# Binding the cysteine loop of a UPF0033 domain-containing protein

A single cysteine marks this site. It sits in a short loop just before a helix, with mostly nonpolar residues beside it and charged ones further along. The target is a UPF0033 domain-containing protein from Synechococcales, and the binder is an antibody Fv with a heavy and a light chain.

Target sequence: MSASWADGNPDAQLDLRGIACPLNFIRTKLALERLVPGQILQVDLDRGEPQQQVTQGLESAGHGVTCCDHPEQQGAVRLQVRCHGG

The cysteine is C21. The loop G18 to C21 leads into a helix that presents P22, L23, F25 and I26, then the charged R27, K29, E33 and R34. A second helix adds the polar face of Q52, Q53, Q56, G57 and S60.

Starting antibody: VH: EVKLVESGGGLVKPGGSLKLSCAASGFTIKDYFMSWVRQTPEKRLEWVATIIAYVGATYSLDSVKGRFTFFRDNARNTLYLQMSSLRSEDTAMYFCSRDGSATLLGYWGQGTLVTVSS VL: DVLMTQTPLSLPVGLGDQASISCRSSQSFDYDDDDDVLEWYLQKPGQSPKLLIYKAYKRDSGVPDRFSGSGSGTDFTLKISRVEAEDLGVYYCFQILDYTSTFGGGTKLEIK

Here is the predicted structure of the unmutated complex.
Amino acid sequence: MSASWADGNPDAQLDLRGIACPLNFIRTKLALERLVPGQILQVDLDRGEPQQQVTQGLESAGHGVTCCDHPEQQGAVRLQVRCHGG
Amino acid sequence: EVKLVESGGGLVKPGGSLKLSCAASGFTIKDYFMSWVRQTPEKRLEWVATIIAYVGATYSLDSVKGRFTFFRDNARNTLYLQMSSLRSEDTAMYFCSRDGSATLLGYWGQGTLVTVSS
Amino acid sequence: DVLMTQTPLSLPVGLGDQASISCRSSQSFDYDDDDDVLEWYLQKPGQSPKLLIYKAYKRDSGVPDRFSGSGSGTDFTLKISRVEAEDLGVYYCFQILDYTSTFGGGTKLEIK
Repeated sequence: MSASWADGNPDAQLDLRGIACPLNFIRTKLALERLVPGQILQVDLDRGEPQQQVTQGLESAGHGVTCCDHPEQQGAVRLQVRCHGG
Repeated sequence: EVKLVESGGGLVKPGGSLKLSCAASGFTIKDYFMSWVRQTPEKRLEWVATIIAYVGATYSLDSVKGRFTFFRDNARNTLYLQMSSLRSEDTAMYFCSRDGSATLLGYWGQGTLVTVSS
Repeated sequence: DVLMTQTPLSLPVGLGDQASISCRSSQSFDYDDDDDVLEWYLQKPGQSPKLLIYKAYKRDSGVPDRFSGSGSGTDFTLKISRVEAEDLGVYYCFQILDYTSTFGGGTKLEIK
């Protein structure tokens, strides 16, 4: 059964709206260092280039990423990041 | 193992052009944030640019915008820095760098020297 | 522009002495956590810079515990509890910012 973080609370949250690359990516990686494999980090980001760049960076590092519209802000997205651990 | 080897440095006159290369081995460059950092003769370090994983968008020091072009050749696993309209203040040792686990400048090459002089 | 000011510029020490290097940012980051993205690098003579400390206080793998980082906001400190010959070189702080990144001016650690 594939995990769905939409069904539960994330293990950590990070609000990076208004923050640009590379800082947004580095802060995401620092937050993931606190987690173990399988744990979920929720990340809020500006839609567009921040979303695309952080998502691709995390996927290239082996993390699982799911993206949804932000529930409160049309110009933002919410990522659910499954920590790979490594 | 991660290795980065810069090349292409040399002596050039003001207004001239030069193309630097950073040959990467032990990893696929498109999967990582890649950066250029330079060290002036006064031993100051300056971050010059970062190229984002996959997308390849570039963020760079304002003083080099319009003069330096940053790109990568994924087929050759090589990062390039095309410099034009060079100035004496661009004289520096140029390093390329790959991100680390939670850092931007985790791995460094040995550098290639660029001297801009009349 | 965001400026990173390091003091002192030159720090002569005796072997076994404690050394302390300061880095001050002209701009404070408004983070609620210990997520400061402030790093310390050492460049030994003839070598490329190497990471010592990230997240203001975390030692990189293989860095001896005589190195410690502290501080937050605008003021950061690197301490070396007992200086050894292999610690000599130039120390740089580095801060990752929106659309850019900035090094401090460097502090040369050298023998008295």

Residues are numbered sequentially along each chain, not by an antibody scheme. In the starting model, heavy F33 sat against F25, heavy I52 lay beside C21 and Q53, and light V37 and I96 covered L23. Around this greasy middle, heavy D99 paired with K29, light D34 and D35 with R34, and light K58 with E33.

The structures were modelled, and whether each swap helped or hurt was likewise computed, never tested by measurement. Real binding remains unknown. Below, "the parent sequence" means the best design so far, which each candidate altered and was compared with.

## Heavy Y54H + light Y99G

There was reason to expect that Y54H + Y99G made binding to the target stronger, so both swaps entered the parent sequence. Heavy 54, in CDR-H2, had rested on Q56 and S60 as tyrosine; as histidine it kept Q56 and gained a hydrogen bond to S60. Light 99, in CDR-L3, gave up its packing on A20 and its backbone hydrogen bond with C21. Light D98 also left I19. The new polar bond may have helped, but the pair was never separated, and the contacts lost on the light chain don't explain a gain.

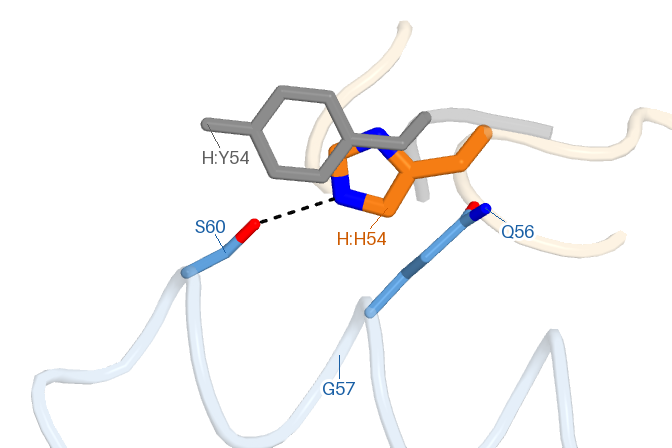
Heavy Y54H in close-up, with the old side chain in gray, the new one in orange, and the target's Q56, G57 and S60 in blue. In every panel, a dashed line is a polar contact in that particular model; some don't hold up in repeat predictions, and the text doesn't count them.

## Light Y31F

The light Y31F mutation was predicted to spare affinity for the target, leaving the parent sequence unchanged. This CDR-L1 residue lay against I19, L23 and R27 as tyrosine, while phenylalanine kept only R27. The swap removed just a hydroxyl, which had made no hydrogen bond to the target in the model. That probably explains why so little changed.

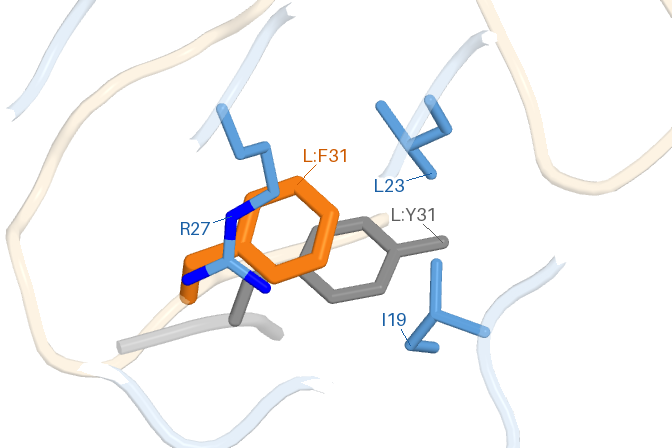
Light Y31F beside the target's I19, L23 and R27.

## Heavy Y59R

Carrying Y59R, the binder was predicted to attach to the target with equal firmness, and the swap was not carried forward. Tyrosine 59, in CDR-H2, had packed against C21 and hydrogen-bonded to the target's E49. Arginine formed a salt bridge with E49 and a side-chain hydrogen bond to the backbone of C21. Light D35 also picked up a salt bridge with R27. A likely reading is that opposite charges at E49 made up for the lost aromatic packing.

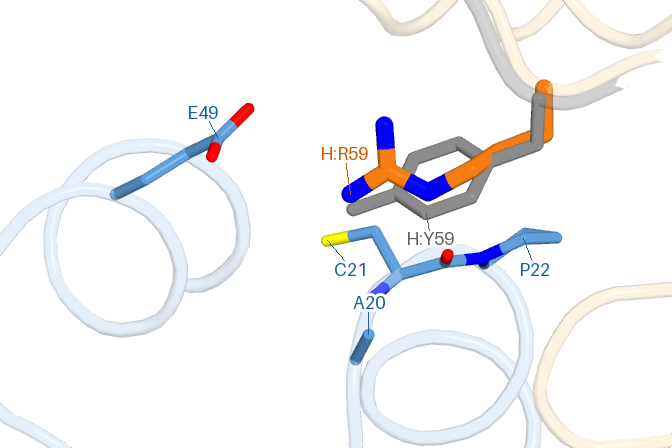
Heavy Y59R with the target's A20, C21, P22 and E49.

## Heavy F33W + light Y31D

There was reason to expect that F33W + Y31D made binding to the target weaker, and the parent sequence stood. Heavy 33, in CDR-H1, had covered P22 and F25; tryptophan held both and added C21. Light 31 lost its hold on I19, L23 and R27 once it became aspartate, although light V37 reached I26. The small, charged side chain could not replace the ring's nonpolar surface, which may have mattered, but this pairing cannot say which swap cost more.

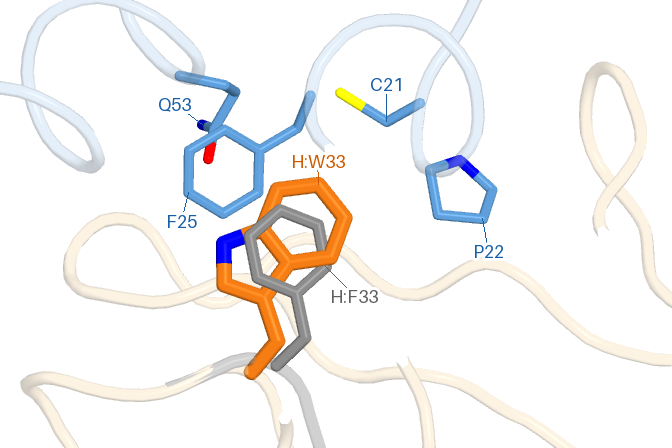
Heavy F33W with the target's C21, P22, F25 and Q53.

## Heavy I52K + A57E + S101N

The I52K + A57E + S101N mutations were predicted to compromise affinity for the target, so none was kept. In CDR-H2, residue 52 exchanged its contact with Q53 for packing on C21 and a salt bridge with E49. Residue 57, which had only grazed E49 as alanine, now held a second negative charge close to it. In CDR-H3, asparagine 101 kept its backbone hydrogen bond to K29 and added one to E33. Repulsion between glutamate 57 and E49 may have contributed, though the trio hides each swap's share.

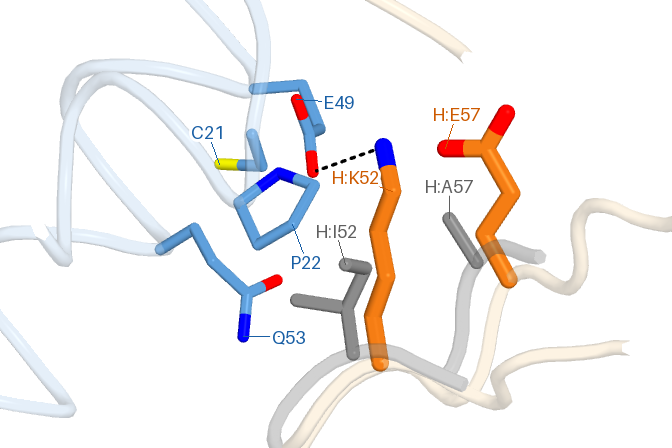
Heavy I52K and A57E near the target's C21, P22, E49 and Q53.

## Light L97G

Carrying L97G, the binder was predicted to attach to the target more firmly, and glycine joined the parent sequence. Leucine 97, in CDR-L3, had made only marginal contact with L23, and glycine brushed lightly past P22 and L23. The visible changes were nearby: light K55 formed a salt bridge with E33, and light D98 settled back against I19. Removing a bulky side chain that had contributed little may have given these neighbors room. As a lone swap, it can take the credit for the predicted gain.

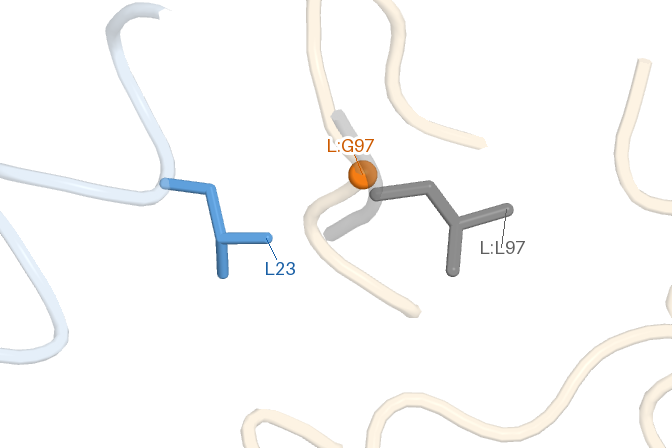
Light L97G with the target's L23.

## Heavy H54Y + light Y31D

There was reason to expect that H54Y + Y31D made binding to the target weaker, so histidine 54 and tyrosine 31 remained. The new tyrosine on the heavy chain still touched Q56 but lost the hydrogen bond to S60. Aspartate 31 on the light chain was left with only faint contact to I19 and R27, where the ring had packed. The salt bridge to E33 passed from light K55 to light K58. Losing aromatic surface at light 31 is a plausible cause, as in the earlier pairing with F33W, but neither candidate isolated it.

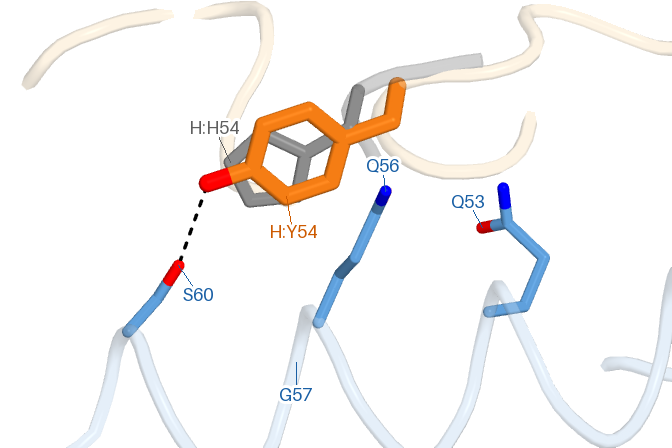
Heavy H54Y with the target's Q53, Q56, G57 and S60.

## Heavy F33R + light D98L + G99Y

The F33R + D98L + G99Y mutations were predicted to compromise affinity for the target severely, and the parent sequence stood. No reliable arrangement of this candidate on the target emerged, so only the lost contacts can be described. Phenylalanine 33 had covered P22 and F25. Light D98 had touched I19 and hydrogen-bonded to the backbone of A20, while glycine 99 skimmed A20 and C21. Leucine's side chain cannot form that hydrogen bond, and arginine brings charge to a nonpolar patch; either could have contributed.

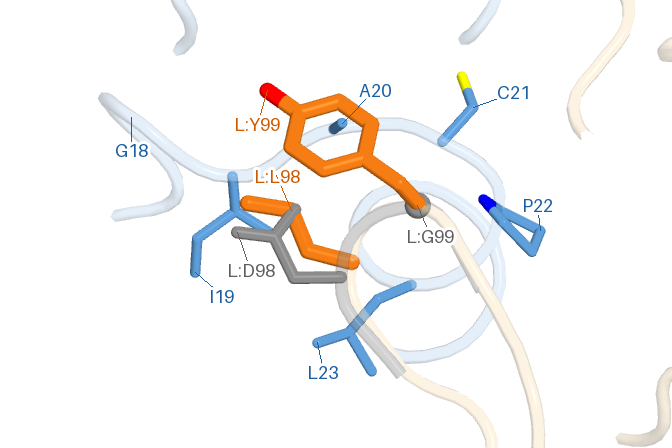
Light D98L and G99Y, laid onto the earlier design's pose, with the target's G18, I19, A20, C21, P22 and L23.

## Heavy D31N + I52W + L104V

Carrying D31N + I52W + L104V, the binder was predicted to attach to the target far less firmly, so all three were dropped. The antibody moved to a different position. Tryptophan 52 left C21 for F25, Q53 and G57, valine 104 in CDR-H3 traded P22 for I26, and asparagine 31 lost a slight contact with S60. Elsewhere on the heavy chain, H54 came away from Q56, V55 from Q53 and Y59 from C21. The much larger side chain at 52 may have forced the move, though the other swaps could have taken part.

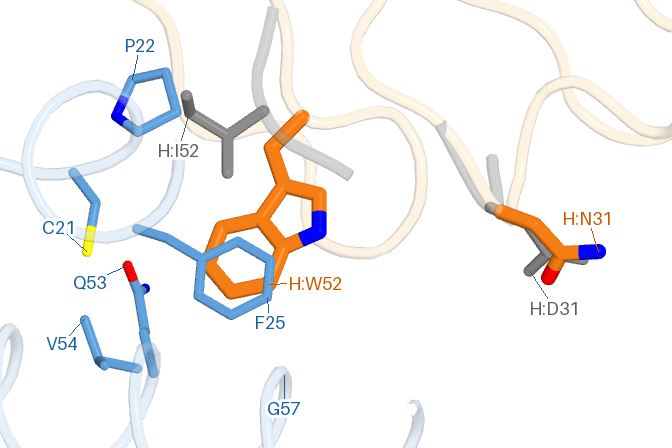
Heavy I52W and D31N, with the old binder laid onto the new pose, near the target's C21, P22, F25, Q53, V54 and G57.

## Heavy V55G + G100F + light D35L

There was reason to expect that V55G + G100F + D35L made binding to the target much weaker, and the parent sequence was kept. The model again gave no dependable placement. Before the change, heavy V55 had packed against Q53, the backbone of heavy G100 had hydrogen-bonded to K29, and light D35 in CDR-L1 had paired with R34. Leucine has no charge to offer R34, so losing that salt bridge is one likely cost among three untested separately.

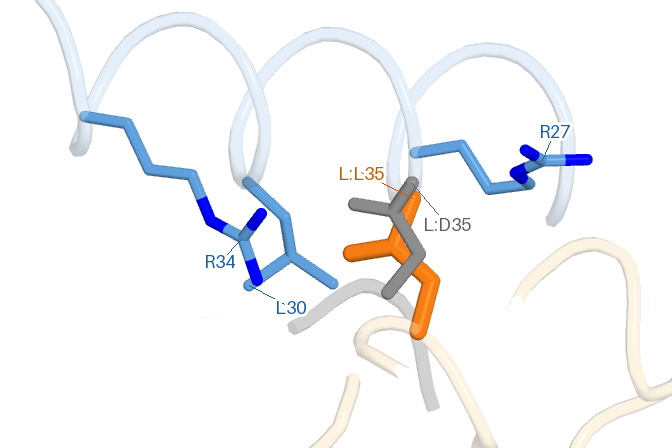
Light D35L with the target's R27, L30 and R34.

## Heavy A53V + H54Y + light D98E

The A53V + H54Y + D98E mutations were predicted to boost affinity for the target, and all three joined the parent sequence. Heavy 53 touched nothing on the target before or after. Tyrosine 54 gave up S60 but spread over Q53, Q56 and G57, with side-chain hydrogen bonds to the backbones of Q53 and G57. Glutamate 98 kept the hydrogen bond to the backbone of A20 and the packing on I19, and extended to A20 and L23. Its longer side chain, still acidic, probably allowed that reach. Heavy Y59 also bonded to Q53, and heavy D99 regained its salt bridge with K29. Credit belongs to the trio; H54Y had appeared in a weaker candidate beside Y31D.

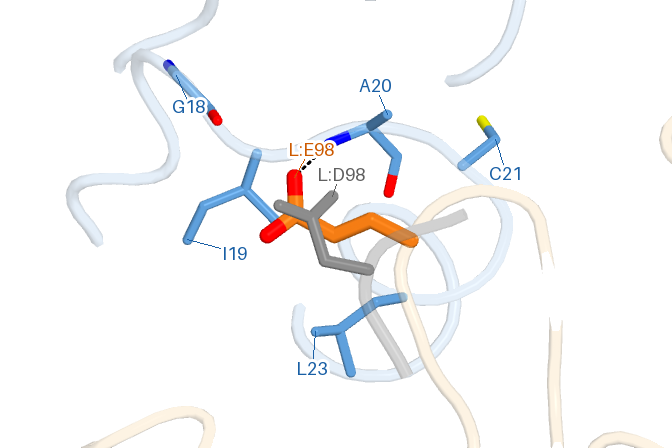
Light D98E with the target's G18, I19, A20, C21 and L23.

## Heavy S101D + L104Y + light V37A

Carrying S101D + L104Y + V37A, the binder was predicted to attach to the target far less firmly, so the parent sequence stood. There was no trustworthy model of the new contacts. In the parent, the backbone of heavy S101 had bonded to K29, heavy L104 had covered P22, and light V37 had sat on L23 and R27. Alanine offers less nonpolar surface than valine, which may be part of the loss, but the three swaps cannot be told apart.

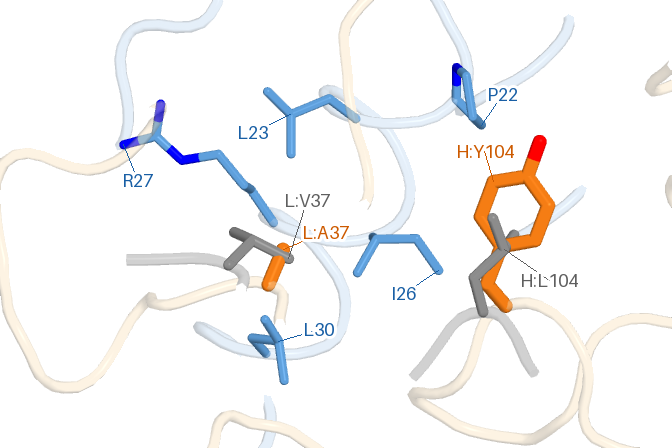
Light V37A and heavy L104Y with the target's P22, L23, I26, R27 and L30.

## Heavy F33W

There was reason to expect that F33W made binding to the target weaker, this time with no partner to share the blame. Phenylalanine stayed in the parent sequence. Tryptophan kept P22 and F25 and added C21 and Q53, yet its neighbors paid: heavy I52 left C21, and heavy Y54 lost its hydrogen bonds to the backbones of Q53 and G57. The larger ring system probably crowded them.

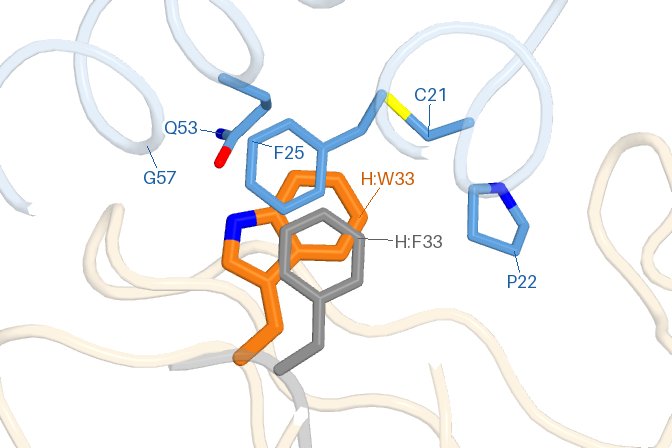
Heavy F33W with the target's C21, P22, F25, Q53 and G57.

## Heavy D31S + light D34G + S101G

The D31S + D34G + S101G mutations were predicted to compromise affinity for the target, and none was retained. Serine 31 on the heavy chain only skimmed S60, where aspartate had packed. On the light chain, residue 34 lost a faint contact with R34, and residue 101 one with P22. Heavy S101, a different residue, lost its backbone bond to K29. Removing a negative charge near R34 may have hurt, but the group leaves this open.

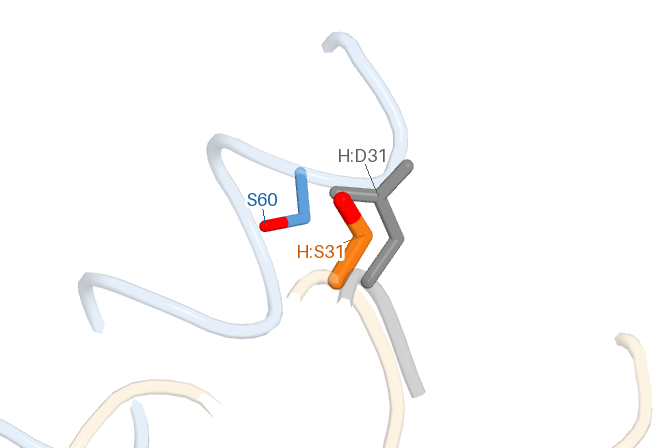
Heavy D31S, from the candidate with three swaps, and the target's S60.

## Heavy D31S

Carrying D31S alone, the binder was predicted to attach to the target with equal firmness, and the parent sequence was unchanged. The packing on S60 thinned to a light touch, as before. That contact was evidently worth little, which shifts suspicion for the previous loss toward the light-chain swaps, or their combination with this one.

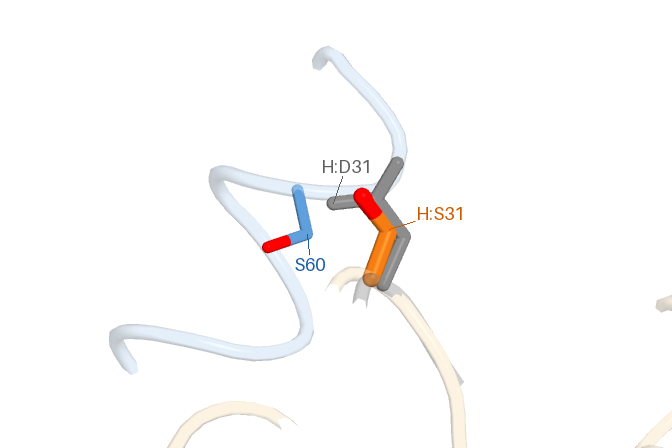
Heavy D31S as a single swap, with the target's S60.

## Heavy D31S + I52V

There was reason to expect that D31S + I52V made binding to the target weaker, so isoleucine 52 and aspartate 31 stayed. Serine 31 made a backbone hydrogen bond to S60. Valine 52 kept Q53 but lost C21, and heavy Y54 again gave up its bonds to the backbones of Q53 and G57. Since D31S alone had cost nothing, I52V is the likelier culprit; valine's shorter side chain may not fill the space beside C21.

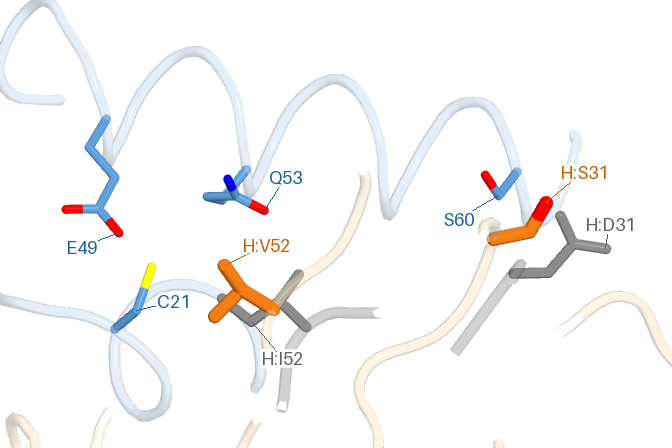
Heavy I52V and D31S with the target's C21, E49, Q53 and S60.

## The overall best design

The best design was the one reached with A53V + H54Y + D98E. Compared with the starting antibody, it carried heavy A53V and light L97G, D98E and Y99G, with heavy 54 back to tyrosine. It was predicted to bind far more strongly than the start, with moderate confidence in the modelled interface.

Final antibody: VH: EVKLVESGGGLVKPGGSLKLSCAASGFTIKDYFMSWVRQTPEKRLEWVATIIVYVGATYSLDSVKGRFTFFRDNARNTLYLQMSSLRSEDTAMYFCSRDGSATLLGYWGQGTLVTVSS VL: DVLMTQTPLSLPVGLGDQASISCRSSQSFDYDDDDDVLEWYLQKPGQSPKLLIYKAYKRDSGVPDRFSGSGSGTDFTLKISRVEAEDLGVYYCFQIGEGTSTFGGGTKLEIK

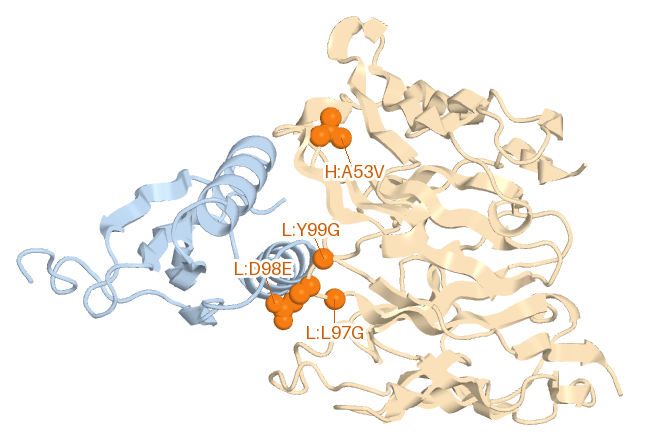
The whole final complex, with the target in pale blue, the binder in pale orange, and the side chains that differ from the start as orange spheres.

## What this target wants from a binder

Around C21, P22 and F25, the predictions favored nonpolar side chains of a particular size. Heavy 33 suited phenylalanine: tryptophan was weaker even alone, and arginine appeared in a far weaker trio. Heavy 52 suited isoleucine, with valine probably too small; lysine and tryptophan also fared poorly, though always in company. Heavy L104 and light V37 belong to the same nonpolar surface, but their swaps were never isolated.

Along the second helix, heavy 54 wants a side chain that can both pack and hydrogen-bond. Tyrosine and histidine each appeared in improved candidates, so the choice depends on the surroundings. Heavy 59 accepted tyrosine or arginine equally, and heavy 31 tolerated serine.

On the light chain, position 31 favored an aromatic ring, with or without the hydroxyl, while aspartate came only with weaker candidates. Glycine at 97 was a clear predicted gain. An acid at 98 suits the backbone of A20, with glutamate present in the best design and leucine in a far weaker one. Glycine at 99 also belongs to that design, though its own effect remains unproven.

Charge should be matched to the target: acids toward K29 and R34, as with heavy D99 and light D35, and a lysine toward E33, as with light K55. The predictions advise caution about placing an acid near E49, removing the acids that face R34, or enlarging side chains in the crowded middle, even when a larger one appears to touch more of the target.